# Mutations in an antibody Fv modelled against ribonuclease VapC

Target, ribonuclease VapC: MNYLLDTNVVSELRKPARRADKAVRSWIAARAPADLYLSAITLLEIELGIARLSRRDGTQSDRLRSWLENDLLDVFNGRILPVDVPVARHAGRLHVPDPRPERDALIAATATAHHMTVVTRNAADFEPMQVSVTNPWL

Starting Fv, numbered sequentially along each chain: VH: EVHLQQSGPELVKPGASVKMSCKTSGYTDATNKIHWMKQSHGKSLEWIGGISLDSGYATYNQKFKVRATLTVGRSSSTAYMDLRSLTSEDSAVYYCVRNDYYGKVYYPVWGAGTTVTVSS VL: DIVLTQSPGSLTVSLGQRATISCRASESIAYVGVQRLHWYQQKPGQSPKLLIYRASNRTFGIPARFNGSGSGTDFALTINPVEADDVATYFCQQSLDGTRTFGGGTKLEIK

The predicted pose of the binder on its target:
């Protein structure tokens, strides 16, 4: 069983164990690392957050940069999925009949293309896109 | 094929500075960082810092930040390390190292090392 | 900083025998279940060479007689069988704590 982690789950992984949600920590601990994946869109969102933060808190921005470069990218090496031709084509179709948030559609399309379950706090945002979804906070 | 070519040995007096170089034969966006390691004779390795060859952005181990400066010569694909205010404790072999993919914090590519001897 | 303690400091074995080198971390070096411990070989007069990454993965071209194991705080490098070419110092390295720290090394000799 393969899982595609949404950005809010990855943000929880950044927190120290004492501050991270216990249900999320337990859910992650029950999975083999090889079954956990990220979308390149999640990296886009993390980079955007770091760039925005650097304008008002350079120290915290540097801490996030260090975590990304030294922890996240290393641990998920080989398990960060690109937006390639199949993903882009599927994501485009998801906007009909109803337009979707762009990044969520790309994440959902990535999960569909790779037969993965989306793992997110916001399961309701993904359910209309007919993708398998789970909320580890529940 | 990736090579790291380091500058030759240095013999200096206490209080002096040295600048050593590390030239790479090629790199990509995934492999664009050079890191520096110190190894005193018969001892283990210490990470000094790292620098991006394309942006020149450097990060340092706080232990070395006051006395070490990392720079790049972008047109020559060369990283430099300037060590200042040397003491006998700085006598060591200094290696440059490189990653072979994004995010790796373990190093498959090593230079031959630059030996620095600080005579007391 | 995370401290890595290697044992023994030196080890002498006969050709064809098994050598085991220990590396103990001062705290867990796992992140998202990935063991962030790496092993290097340094032959006399040479630069270090990466053998094993993430506790148990052999680098390309490393023979199967080199085997890494362990999790959390306790890790081992096993060489079986030991060959003459294996005379070297072996270092562990962790990659968790924003700075890269190394063990003190274990010198392997053949009797």
């Amino acid at each position: 069983m393969n899982y595609l982690l949404d950005t809010n789950v990855v943000s929880e992984l950044r927190k120290p164990a004492r501050r991270a949600d216990k249900a999320v920590r337990s859910w992650i601990a029950a999975r083999a690392p090889a079954d956990l994946y990220l979308s390149a869109i999640t990296l886009l969102e993390i980079e955007l957050g770091i760039a925005r933060l650097s304008r008002r808190d350079g120290t915290q921005s540097d801490r996030l940069r260090s975590w990304l470069e030294n922890d996240l990218l290393d641990v998920f090496n080989g398990r960060i999925l690109p937006v390639d031709v199949p993903v882009a084509r599927h994501a485009g179709r998801l906007h009909v009949p109803d337009p979707r948030p762009e990044r969520d559609a790309l994440i959902a399309a990535t999960a569909t293309a790779h037969h993965m379950t989306v793992v997110t706090r916001n399961a309701a945002d993904f359910e209309p896109m007919q993708v398998s979804v789970t909320n580890p906070w529940l | 094929e990736v090579h790291l070519q380091q500058s030759g040995p240095e013999l200096v007096k206490p209080g002096a500075s040295v600048k050593m170089s590390c030239k790479t034969s090629g790199y990509t966006d995934a492999t664009n960082k050079i890191h520096w390691m110190k190894q005193s004779h018969g001892k283990s390795l210490e990470w000094i810092g790292g620098i991006s060859l394309d942006s020149g952005y450097a990060t340092y181990n706080q232990k070395f930040k006051v006395r070490a400066t990392l720079t790049v010569g972008r047109s020559s694909s060369t990283a430099y390390m300037d060590l200042r205010s040397l003491t006998s404790e700085d006598s060591a072999v200094y290696y440059c190292v490189r990653n072979d993919y994004y995010g790796k914090v373990y190093y498959p590519v090593w230079g031959a090392g630059t030996t620095v001897t600080v005579s007391s | 900083d995370i401290v890595l303690t290697q044992s023994p400091g030196s080890l002498t074995v006969s050709l064809g025998q098994r050598a085991t080198i220990s590396c103990r971390a001062s705290e867990s070096i796992a992140y998202v279940g990935v063991q962030r411990l790496h092993w290097y070989q340094q032959k006399p007069g040479q630069s270090p060479k990466l053998l094993i990454y993430r506790a148990s993965n052999r680098t390309f071209g490393i023979p199967a007689r080199f085997n890494g194991s362990g999790s959390g705080t306790d890790f081992a490098l096993t060489i079986n069988p030991v060959e003459a070419d294996d005379v070297a110092t072996y270092f562990c390295q962790q990659s968790l704590d924003g700075t890269r720290t190394f063990g003190g090394g274990t010198k392997l000799e053949i009797k």

All structures and binding outcomes described here were predicted by computer, and none was measured.

## Round 1: light-chain Y31F

The light-chain mutation Y31F, in CDR-L1, caused a large decrease in predicted affinity relative to the starting design, which served as the parent. The tyrosine had hydrogen-bonded to target W67 and the backbone of target L13 while resting against target D71 and V75. Phenylalanine, which lacks the hydroxyl, lay against target L13, W67, D71, L72 and V75 without forming hydrogen bonds.

Elsewhere, light-chain E27 gained a salt bridge to target R18, heavy-chain K33 lost one to target E69, and light-chain R36 no longer packed against target D74 and V75. The hydroxyl may have helped anchor the loop in this particular pose.

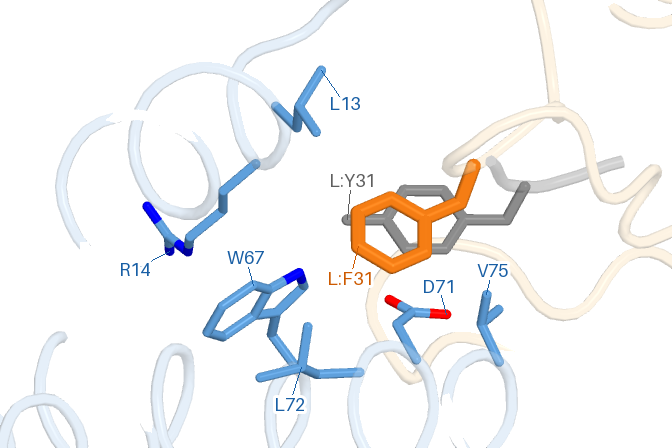
Light-chain Y31F beside target L13, R14, W67, D71, L72 and V75, with the old side chain in gray, the new one in orange and target residues in blue. Only one of the repeated predictions is pictured each time, with dashes for its possible hydrogen bonds; only those that persist from model to model count as bonds in the text.

## Round 2: light-chain R36N

Predicted affinity decreased sharply with light-chain R36N, also in CDR-L1. The parent's arginine formed salt bridges with target D71 and D74, donated a hydrogen bond to the backbone of target N70, and lay against target D74 and V75. The mutant could not be placed reliably on the target, so its contacts were unknown. Asparagine is short and neutral, and was probably a poor partner for this acidic stretch of helix.

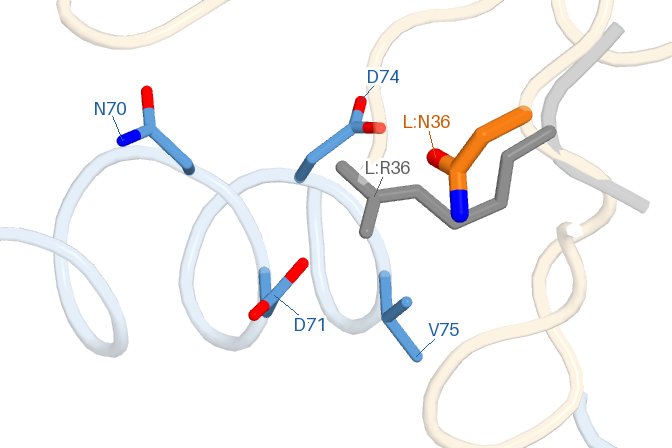
Light-chain R36N, superimposed on the parent's pose, with target N70, D71, D74 and V75.

## Round 3: light-chain R36K

Light-chain R36K left predicted affinity essentially unchanged, and the parent was retained. Lysine reproduced the salt bridges to target D71 and D74 and the hydrogen bond to the target N70 backbone, although it no longer packed against target V75. Together with round 2, this suggested that the position needed a long, positively charged side chain, but not specifically the guanidinium group of arginine.

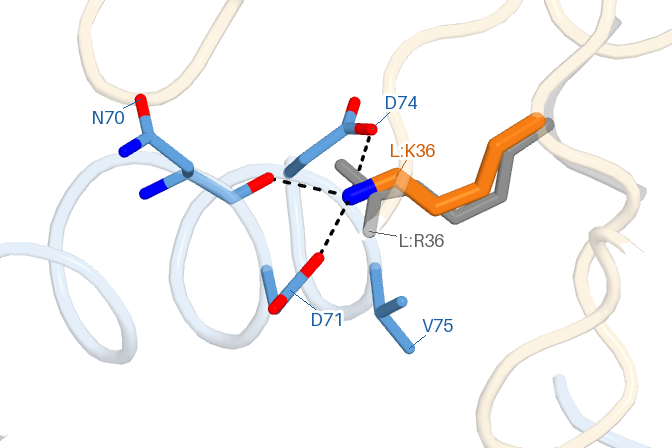
Light-chain R36K with target N70, D71, D74 and V75.

## Round 4: heavy-chain Y102L

In CDR-H3, heavy-chain Y102L decreased predicted affinity. The tyrosine had only grazed target N77, and leucine made no persistent contact with the target. The salt bridge from heavy-chain K33 to target E69 was also absent. So marginal a direct contact did little to explain the result, although the aromatic ring may have supported the shape of the loop.

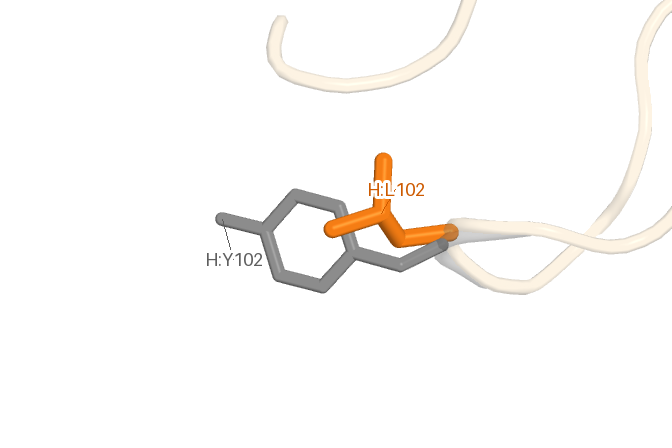
Light on neighbours, this view of heavy-chain Y102L includes no target residue close enough to be drawn.

## Round 5: light-chain V34S

A large decrease in predicted affinity followed light-chain V34S. In the parent, this CDR-L1 valine sat against target P33 and V75, whose nonpolar side chains suit a branched hydrocarbon partner. With serine, no dependable model of the complex emerged. A smaller, polar side chain would be expected to cover that patch poorly and to pay a cost for burying its hydroxyl.

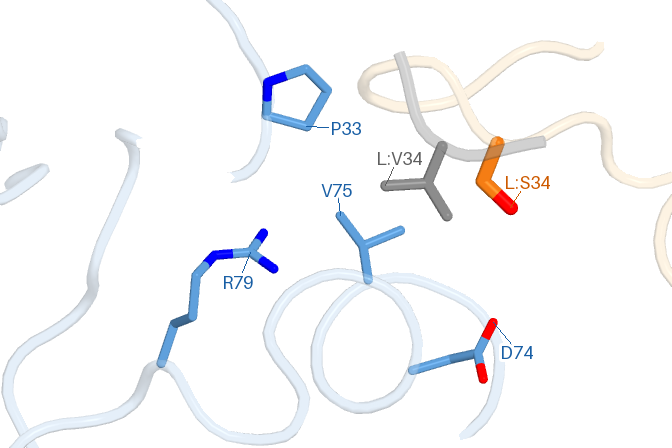
Light-chain V34S with target P33, D74, V75 and R79.

## Round 6: light-chain R100N

Replacing light-chain R100 in CDR-L3 with asparagine (R100N) decreased predicted affinity. The arginine had hydrogen-bonded to target N70, whereas the shorter asparagine made no lasting contact with the target. Heavy-chain Y57 and Y102 picked up contacts with target D62 and L73, respectively, but the heavy-chain K33 salt bridge to target E69 and the packing of light-chain R36 against target V75 disappeared. Asparagine probably lacked the reach to engage target N70.

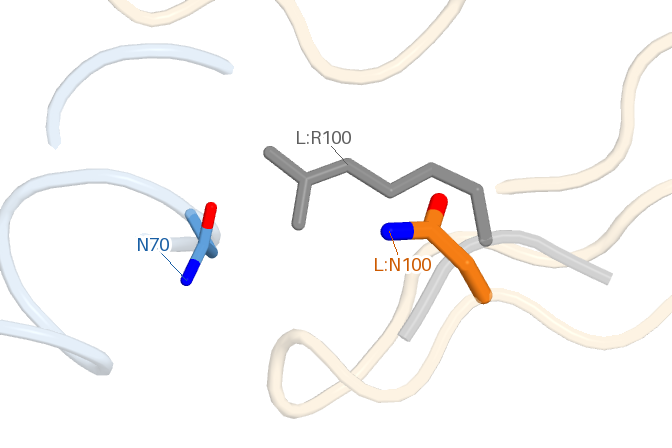
Light-chain R100N with target N70.

## Round 7: light-chain V34A

With light-chain V34A, predicted affinity decreased greatly. Alanine still touched target V75 but gave up valine's contact with target P33. Nearby, light-chain V32 lost its contact with target V75, and light-chain Y31 moved its backbone-directed hydrogen bond from target L13 to V10, now packing against L13. Light-chain E27 paired with target R18, while heavy-chain K33 lost its pairing with target E69.

Because alanine is nonpolar, this result suggested that polarity alone did not account for round 5. The position appeared to need enough bulk to span target P33 and V75.

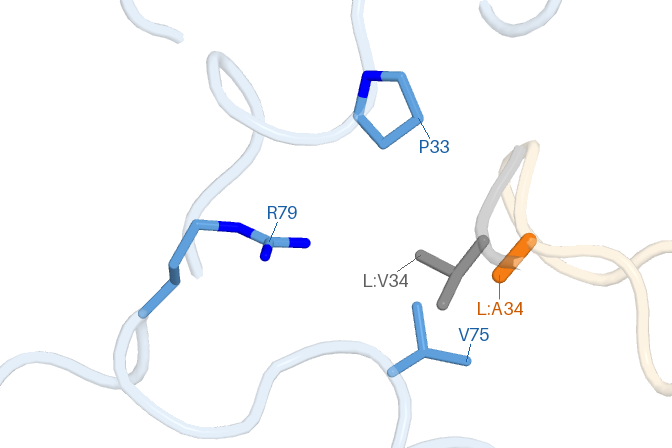
Light-chain V34A with target P33, V75 and R79.

## Round 8: heavy-chain K104R

Predicted affinity held about level after heavy-chain K104R in CDR-H3, and the mutation was not carried forward. Lysine had only brushed target D74 and N77. Arginine kept the positive charge and formed a hydrogen bond to N77, in a target loop, while the salt bridge between heavy-chain K33 and target E69 was lost. These changes may have offset each other, or each may have mattered little. Either way, loss of that salt bridge did not always bring a predicted penalty.

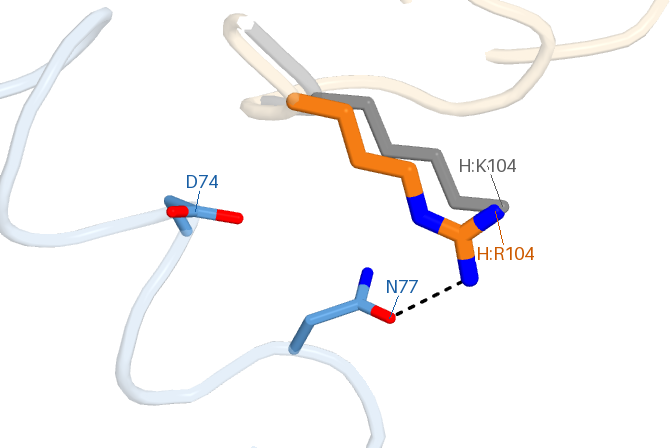
Heavy-chain K104R with target D74 and N77.

## Round 9: light-chain G33K

Light-chain G33K, in CDR-L1, produced a decrease in predicted affinity. Glycine had made only glancing contact with target P33. Lysine packed against that proline and hydrogen-bonded to the backbone of target A29 and R31, so the contacts themselves did not explain the outcome. The loop may have depended on backbone angles that glycine adopts easily, or the cost of immobilizing a long, solvated side chain may have outweighed the new bonds.

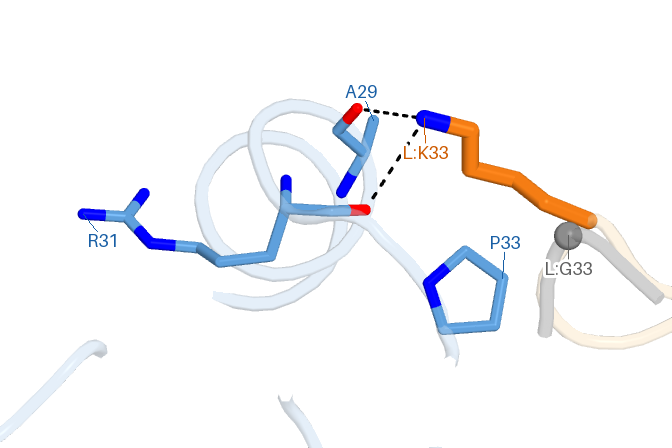
Light-chain G33K with target A29, R31 and P33.

## Round 10: heavy-chain G103F

Predicted affinity decreased when heavy-chain G103F was introduced into CDR-H3. The glycine had lain at the margin of contact with target E69, L73 and D74. Phenylalanine settled against target L73, a chemically reasonable pairing, but heavy-chain K33 again lost its salt bridge to target E69. The new contact gave no clear reason for the decrease. A bulky ring may have crowded the loop or restricted a conformation that glycine allowed.

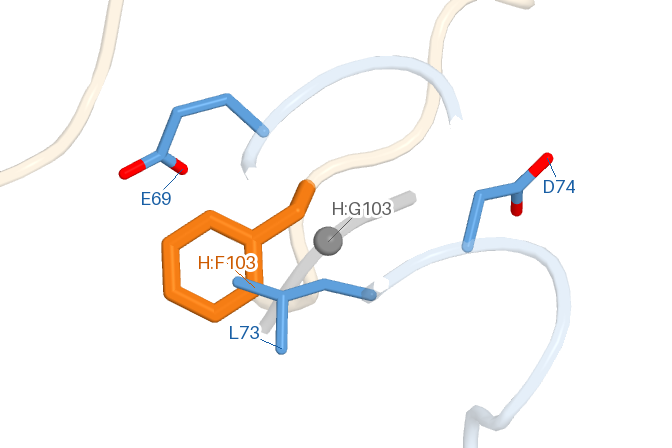
Heavy-chain G103F with target E69, L73 and D74.

## Round 11: light-chain Y31L

For light-chain Y31L, the decrease in predicted affinity was large. Leucine preserved the packing against target D71 and V75 but could not replace tyrosine's hydrogen bonds to target W67 and the L13 backbone. Heavy-chain Y102 gained contact with target L73, and the heavy-chain K33 salt bridge to target E69 was lost. Leucine seemed too short to fill the site, since it engaged neither target L13 nor W67, which the aromatic side chains had reached.

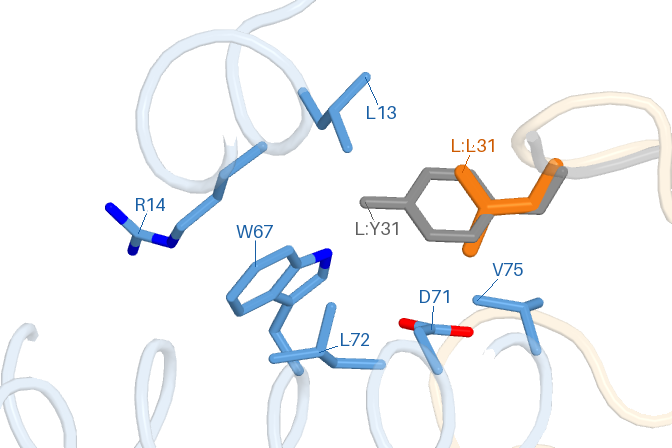
Light-chain Y31L with target L13, R14, W67, D71, L72 and V75.

## Round 12: light-chain Y31N

Light-chain Y31N decreased predicted affinity by a wide margin. Whereas tyrosine had linked target L13 and W67 with target D71 and V75, the asparagine mutant yielded no trustworthy binding pose. Asparagine can form hydrogen bonds, but it offers little nonpolar surface and has much less reach. Polarity alone was apparently insufficient in this largely hydrophobic site.

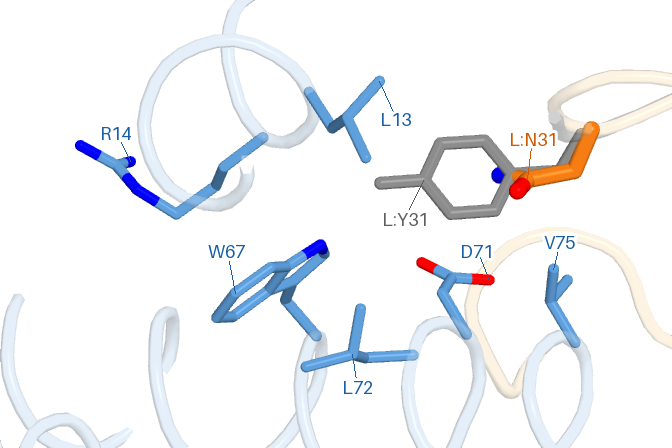
Light-chain Y31N, superimposed on the parent's pose, with target L13, R14, W67, D71, L72 and V75.

## Round 13: light-chain R100F

Light-chain R100F caused a large increase in predicted affinity, and the mutant became the new parent. Arginine's hydrogen bond to target N70 gave way to packing of the phenyl ring against the same residue, and the Fv shifted on the target. Heavy-chain Y57 and T59 now lay against target R65, and heavy-chain K33 added packing against target E69. Heavy-chain V105 lost contact with target N70, light-chain V32 left target V75, and light-chain Y31 lost its hydrogen bond to the target L13 backbone.

The asparagine of round 6 had also removed the positive charge, so charge removal alone was an unlikely explanation. More plausibly, a broad, rigid ring seated well against target N70 and favored a pose that brought CDR-H2 onto the target helix.

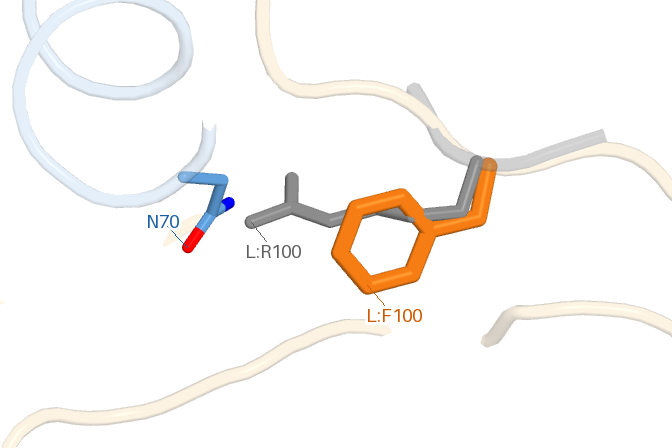
Light-chain R100F with target N70, the previous binder being superimposed on the new pose.

## Round 14: heavy-chain Y101I

Relative to the R100F parent, heavy-chain Y101I decreased predicted affinity. In the shifted pose, this CDR-H3 tyrosine hydrogen-bonded to target D74 and packed against target D74 and N77. Isoleucine maintained no contact with the target. It probably lacked both the length to reach this polar surface and a hydroxyl to donate to the aspartate, although the mutation did not separate those effects.

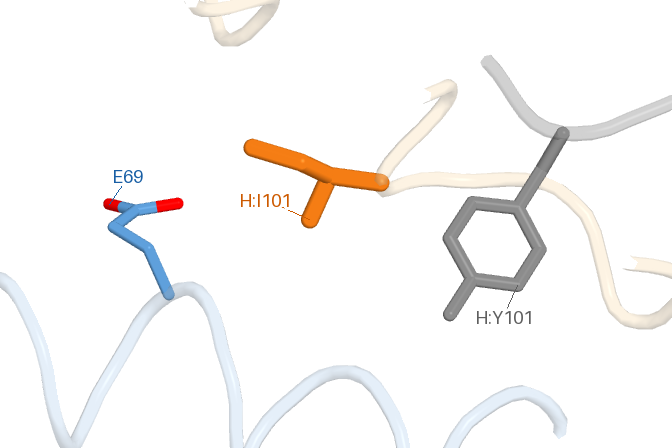
Heavy-chain Y101I with target E69, the previous binder being superimposed on the new pose.

## Round 15: light-chain Y31F

On the R100F parent, light-chain Y31F increased predicted affinity and was carried forward. Here the tyrosine had packed against target L13, R14, W67, D71, L72 and V75, with hydrogen bonds to target W67 and the V10 backbone. Phenylalanine kept all of that packing without the hydrogen bonds. Light-chain V32 lost contact with target I28, and light-chain R36 stopped packing against target D71 but kept the salt bridge.

The same mutation had greatly decreased predicted affinity in round 1, so its effect depended on the residue at light-chain position 100, probably through the pose. The contacts did not fully explain the reversal. Once the tyrosine ring was more extensively enclosed, its hydroxyl may have cost more to bury than its hydrogen bonds returned.

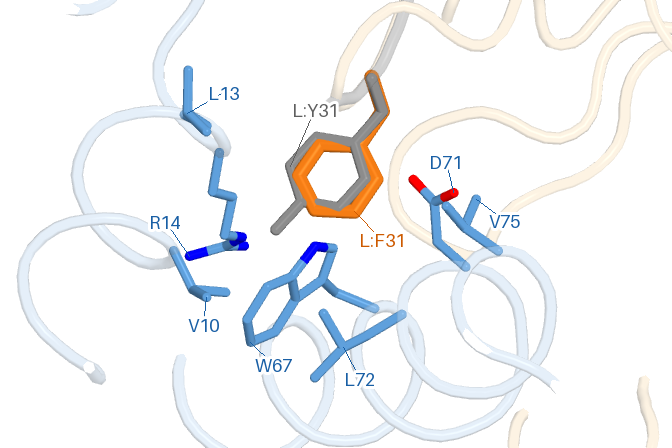
Light-chain Y31F with target V10, L13, R14, W67, D71, L72 and V75.

## Final design and the features favored by the predictions

The best design carried light-chain Y31F+R100F. Its predicted affinity was greatly increased over that of the starting Fv, and its interface was modelled with confidence.

Final Fv: VH: EVHLQQSGPELVKPGASVKMSCKTSGYTDATNKIHWMKQSHGKSLEWIGGISLDSGYATYNQKFKVRATLTVGRSSSTAYMDLRSLTSEDSAVYYCVRNDYYGKVYYPVWGAGTTVTVSS VL: DIVLTQSPGSLTVSLGQRATISCRASESIAFVGVQRLHWYQQKPGQSPKLLIYRASNRTFGIPARFNGSGSGTDFALTINPVEADDVATYFCQQSLDGTFTFGGGTKLEIK

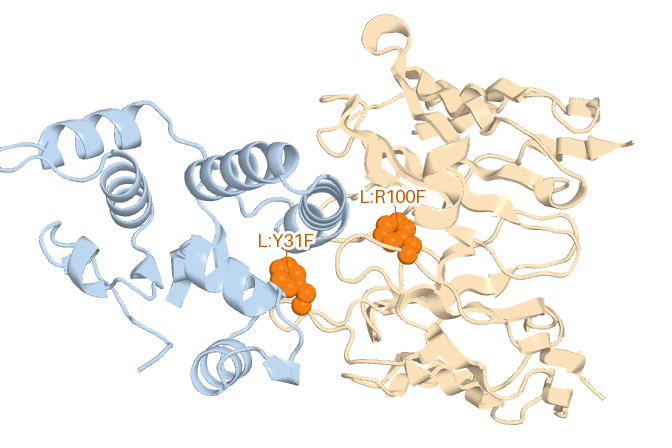
The whole final complex, with the target in pale blue, the binder in pale orange and the side chains that differ from the start as orange spheres.

The predictions favored a binder that covered a hydrophobic patch on the VapC helices while satisfying the adjacent acidic residues. Light-chain position 31 called for an aromatic ring against target L13, W67, L72 and V75, with tyrosine preferred in the starting pose and phenylalanine once light-chain F100 was present. Light-chain position 34 favored a nonpolar side chain of valine's size across target P33 and V75. Light-chain position 36 accepted arginine or lysine opposite target D71 and D74, and heavy-chain position 101 favored tyrosine at target D74 and N77. The largest predicted gain came from phenylalanine at light-chain position 100, against target N70.

Other contacts in the final model were not tested by mutation. They included salt bridges from light-chain R54 and D97 to target D74 and R14, respectively, and from heavy-chain K33 and K65 to target E69 and D62, as well as the packing of heavy-chain Y57 and T59 around target R65 and E69.

The predictions disfavored small side chains at light-chain positions 31, 34, 36 and 100, and aliphatic replacements for the tyrosines at light-chain 31 and heavy-chain 101 and 102. They also disfavored the large residues tried in place of light-chain G33 and heavy-chain G103, even though these added contacts. Finally, they favored retesting a rejected mutation once the pose had changed.